The binder covers a surface of the bacterial UPF0102 protein SAMN02745220_03801 where a helix, neighbouring strands and several loops meet, exposing hydrophobic side chains beside backbone groups available for hydrogen bonding.

Target sequence: MSDKRSVLGKAGETLAAEHLRQSGYTILERNYRSRSGEIDIIARQGKTLVFAEVKTRKSASFGSPSAAVTLKKQAQISRVAQEYLARENLFDKPARFDVVAVFAPDGRKPEIEIITNAFELHYSVAS

Starting binder, a 64-residue helical minibinder: SEMALSLHFKVLYLVERAKDKELAKKGYKLIREGQENPEKSEEYYRKLREIIRELKRAVRRRAQ

The binder's first helix lies against target helix residues S78 to A86 and the loop and strand from F91 to F97, and also reaches L121 and Y123. Its second helix meets the target loop carrying L121, Y123 and V125. All structures and effects on binding described here are computed, not measured. Each mutant is made from, and compared with, the best design so far, called the incumbent.

Q35R replaces a second-helix glutamine that hydrogen-bonds to the backbone of target L121. The mutant comes out behind in the prediction. Arginine only grazes target E120, L121 and Y123, and the lost hydrogen bond is the likely cost.

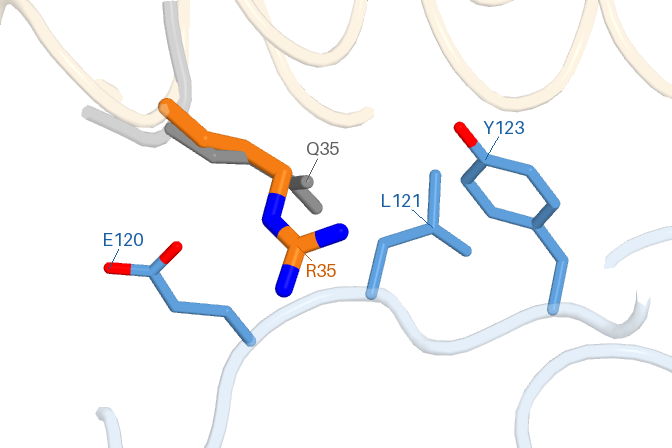
Q35R beside target E120, L121 and Y123, with the old side chain gray, the new one orange and target residues blue. Only one of the repeated predictions is pictured each time, with dashes for its possible hydrogen bonds; the text counts only contacts that most of the models share.

Q35N shortens the same glutamine while retaining the amide that serves target L121. Predicted affinity is lower. Asparagine still bonds to that backbone, so the contacts do not explain the decline; glutamine's reach may allow better geometry.

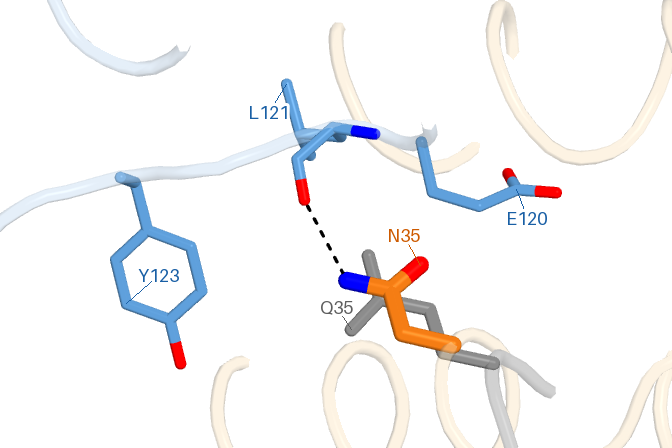
Q35N with target E120, L121 and Y123.

S6Y alters a first-helix serine that hydrogen-bonds to the backbone of target K93 and A95. This mutant falls far behind in the prediction and has no reliable bound arrangement. A tyrosine ring probably cannot fit so close to the target's main chain.

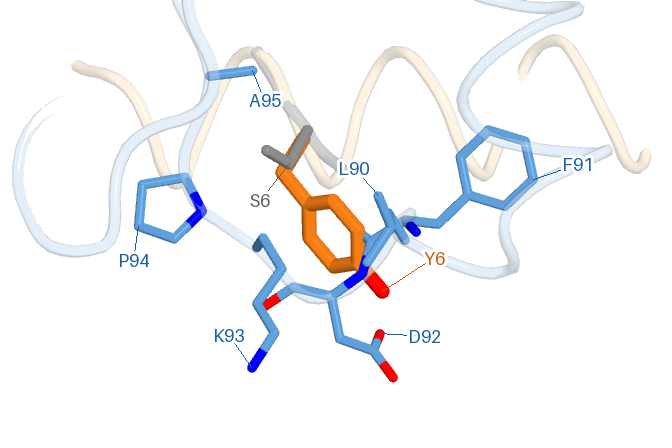
S6Y laid onto the earlier design's pose, beside target L90 to A95.

F9Y adds a hydroxyl to the first-helix ring nestled among target S78, A81, Q82, L85, F91, F97 and L121. Predicted affinity is much lower, and the binder's placement becomes uncertain. This largely nonpolar pocket may lack either room or a partner for the hydroxyl.

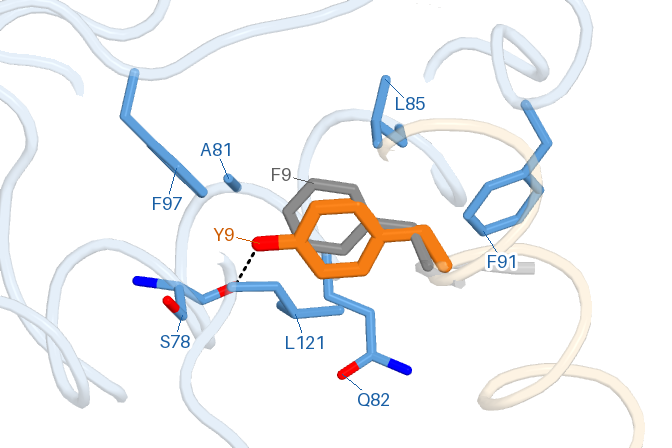
F9Y among target residues including Q82, L85, F91 and F97.

K10V+Y28V replaces a lysine resting on target F91 and a tyrosine lying against target Y123 and V125. The pair comes out behind in the prediction, with no dependable pose. Valine may be too short at either site, but the two effects cannot be separated.

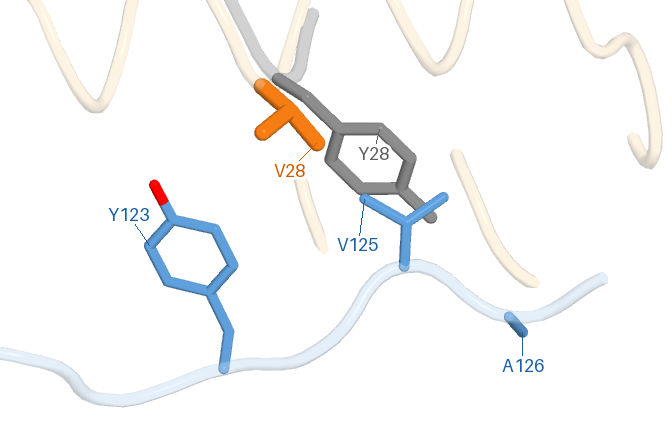
Y28V with target Y123, V125 and A126.

I31L moves a branch point in the second-helix side chain that contacts target Y123. The result is a much lower predicted affinity. No trustworthy complex is available to explain it, though the fit against the ring may depend on isoleucine's particular shape.

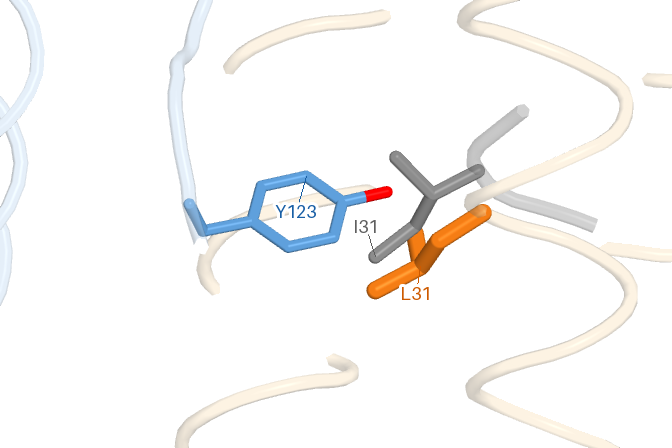
I31L beside target Y123.

K10G+I31K changes the binder's contacts with target F91 and Y123, respectively. In the prediction it comes out behind. Glycine scarcely reaches F91, while the new lysine still lies against Y123. Binder S6 gains contact with F91, and binder L5 loses target A95, R96 and L121, suggesting a shift of the first helix that cannot be assigned to either substitution.

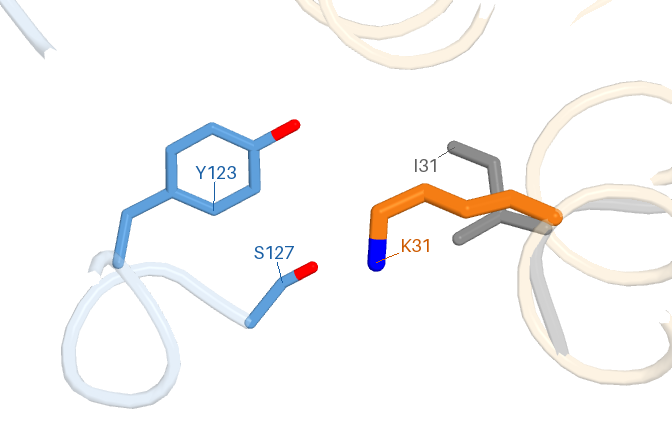
I31K near target Y123 and S127, with the old binder laid onto the new pose.

L7M+K21P changes one residue in each of the first two helices, neither in steady contact with the target. Predicted affinity is higher, and this mutant becomes the incumbent. The new residues make no steady contact either, and binder S6 loses its bond to target A95, so the contacts do not account for the gain. Proline might favor the start of the second helix, but neither substitution is tested alone.

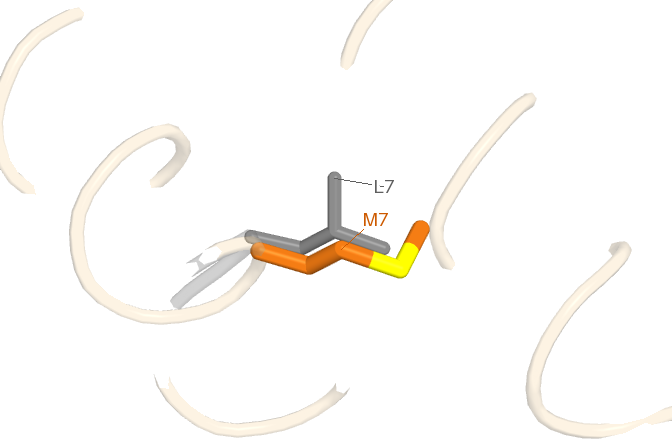
L7M, with no target residue close enough to be drawn.

E16H replaces a first-helix glutamate that forms a salt bridge with target R79. It comes out behind the new incumbent in the prediction. Histidine finds no lasting partner, probably because a mostly neutral ring cannot reproduce the charge pairing.

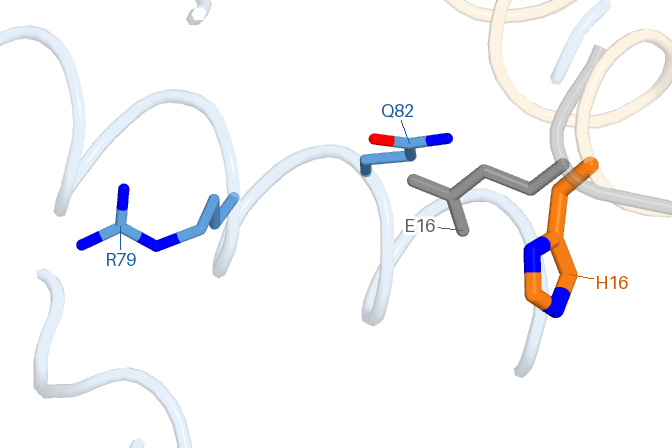
E16H with target R79 and Q82.

E2V replaces a glutamate that hydrogen-bonds to target T48, forms a salt bridge with R96, touches P94 and pairs backbone to backbone with A95. Predicted affinity is far lower. Valine preserves the packing and the backbone pairing but loses both polar side-chain interactions, which likely explains the drop. Binder F9 also loses contact with target S78.

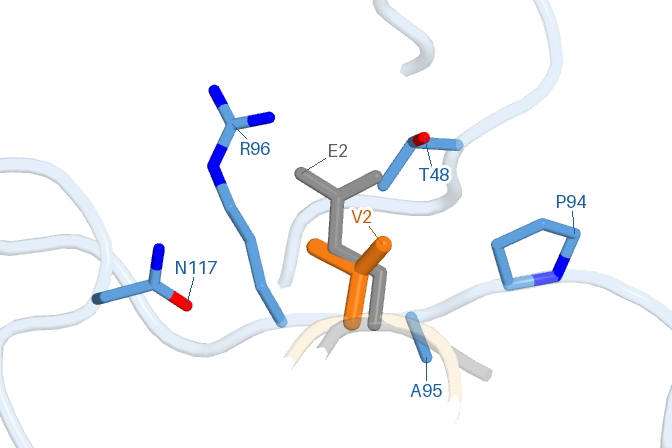
E2V with target T48, P94, A95 and R96.

S6N+Y28I changes the serine now bonded to the target K93 backbone and touching P94, together with the tyrosine against target Y123 and V125. The prediction puts the mutant far behind and gives it no clear placement. Crowding at position 6 would agree with S6Y, although losing the ring at 28 may contribute.

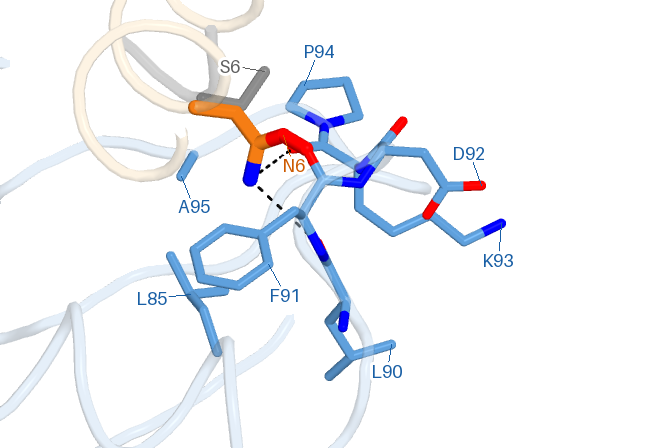
S6N beside target L85 and L90 to A95.

E2R+I31V reverses the charge paired with target R96 and trims the side chain on target Y123. Predicted affinity is much lower, and the binding mode is unresolved. Repulsion between the arginines is plausible, as is poorer packing at position 31.

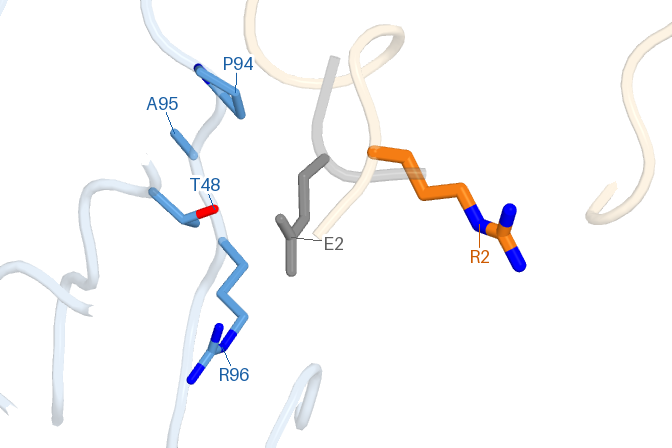
E2R with target T48, P94, A95 and R96.

F9W+Q35M enlarges the ring in the pocket around target L85 and F97 and removes the amide bonded to target L121. This combination comes out far behind in the prediction, without a credible docked structure. Tryptophan may overfill the pocket, and methionine cannot donate glutamine's hydrogen bond; their shares are unknown.

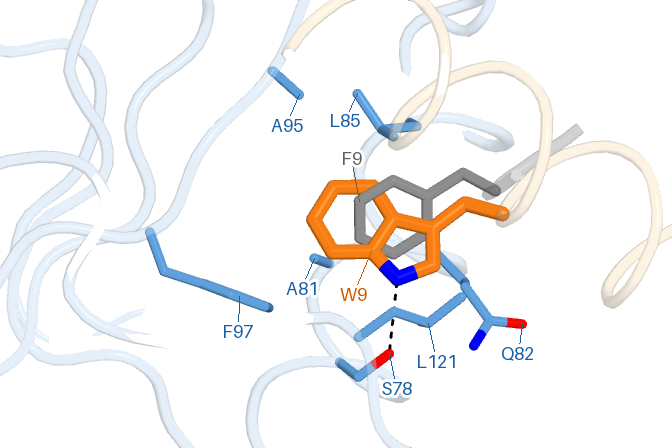
F9W among target residues including Q82, L85, F97 and L121.

L5F replaces a first-helix leucine lying across target A95, R96, F97 and L121. The mutant has lower predicted affinity. Phenylalanine keeps those neighbours and adds target E120, while binder S6 regains its bond to target A95. The contacts offer no explanation, and show that touching more of the target need not help.

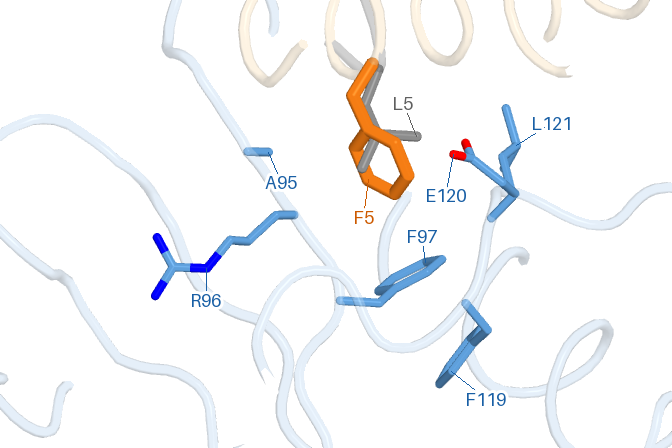
L5F with target A95 to F97 and F119 to L121.

K10H exchanges the first-helix lysine on target F91 for histidine. It comes out ahead in the prediction and joins L7M+K21P in the incumbent. Histidine keeps the F91 contact, and the bond from binder S6 to the target A95 backbone returns. A compact ring may suit F91 better than a flexible, charged chain.

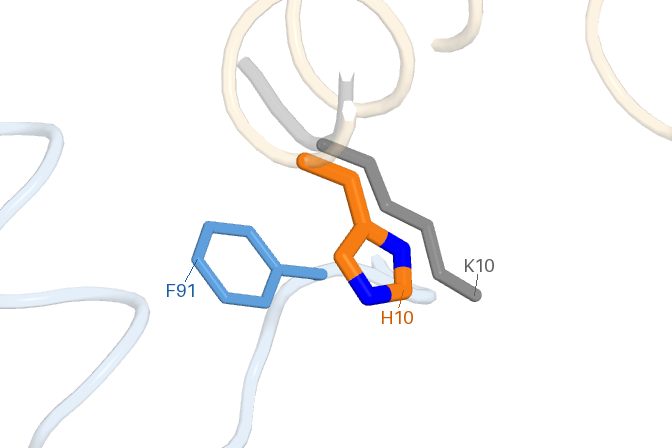
K10H beside target F91.

I31A cuts the isoleucine against target Y123 back to a methyl group. Predicted affinity is far lower. Alanine still touches Y123, but binder Y28 loses target V125, suggesting that isoleucine helps seat the second helix along this loop.

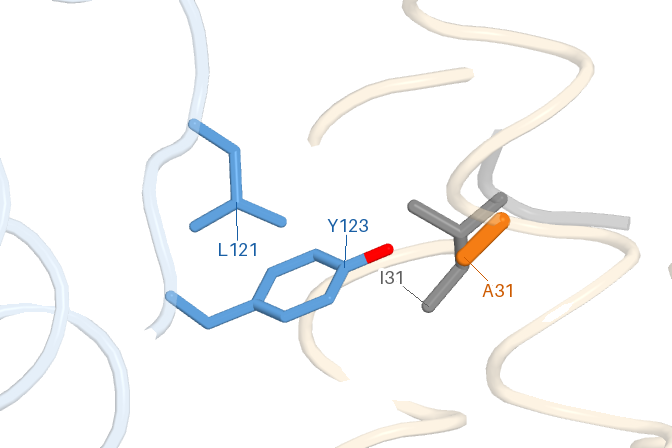
I31A with target L121 and Y123.

L12S+I31Q makes two hydrophobic positions polar: the leucine touches target L121 and Y123, and the isoleucine also meets Y123. The mutant lands far behind in the prediction. Serine only brushes target Q82, Y123 and S124, and glutamine hardly reaches S124. Binder Y28 loses Y123, and binder E16 loses its salt bridge to target R79. Together, the substitutions appear to dismantle the hydrophobic cluster around Y123.

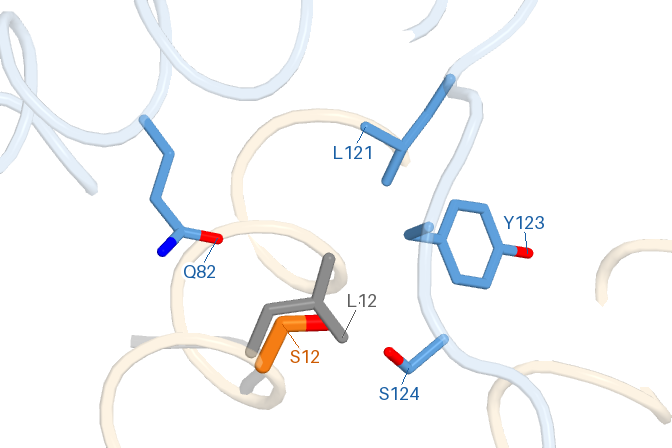
L12S with target Q82, L121, Y123 and S124.

F9L puts leucine in place of the ring surrounded by target S78, A81, Q82, L85, F91, F97 and L121. Predicted affinity is much higher, and the substitution is kept. Leucine contacts only S78, Q82 and L85. Binder Y13 gains a backbone hydrogen bond to Q82, while binder E2 loses a packing contact with target A95. A smaller side chain may let the helix settle better, consistent with the mutants carrying tyrosine or tryptophan here.

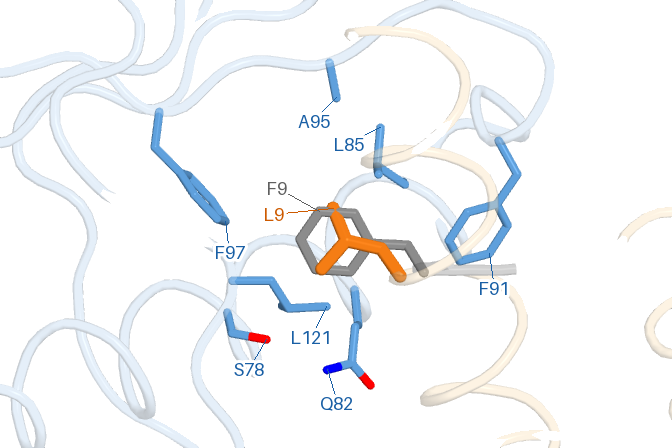
F9L among target residues including S78, Q82, L85 and F97.

The best design is L7M+F9L+K10H+K21P, which comes out far ahead of the starting binder in the prediction and has a confidently modelled interface.

Final sequence: SEMALSMHLHVLYLVERAKDPELAKKGYKLIREGQENPEKSEEYYRKLREIIRELKRAVRRRAQ

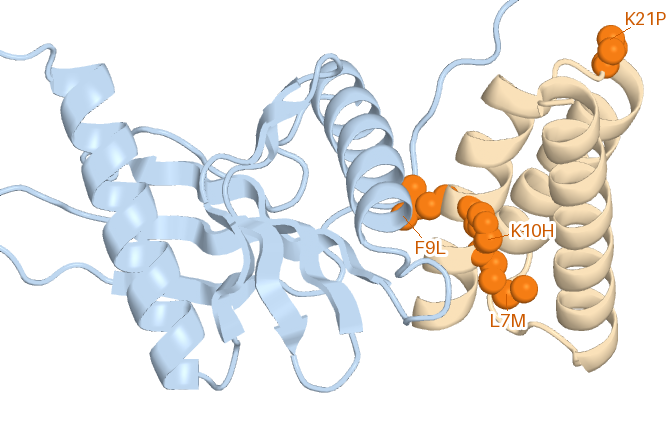
The final complex, with the target pale blue, the binder pale orange and side chains that differ from the start as orange spheres.

Against this target, the predictions favor a closely fitted hydrophobic face with polar anchors at its edges. On the binder's first helix, leucine is preferred to an aromatic ring both at position 9, against target S78, Q82 and L85, and at position 5, over the target strand. Histidine suits position 10, where it shares target F91 with binder Y13. Binder L12, Y28 and I31 surround target Y123; isoleucine is clearly preferred to leucine or alanine at 31, whereas the evidence for 12 and 28 comes only from double mutants.

The favored anchors are glutamate at binder position 2 for target T48 and R96, a small serine at 6 for the target loop backbone, and glutamine at 35 for the target L121 backbone. Glutamate is also preferred to histidine at 16, although its salt bridge is not among the final design's contacts. Binder M7 and P21 are supported only as a pair. The predictions argue against bulk at positions 6 and 9, removing the acid at 2, and shrinking the cluster around target Y123 or making it polar.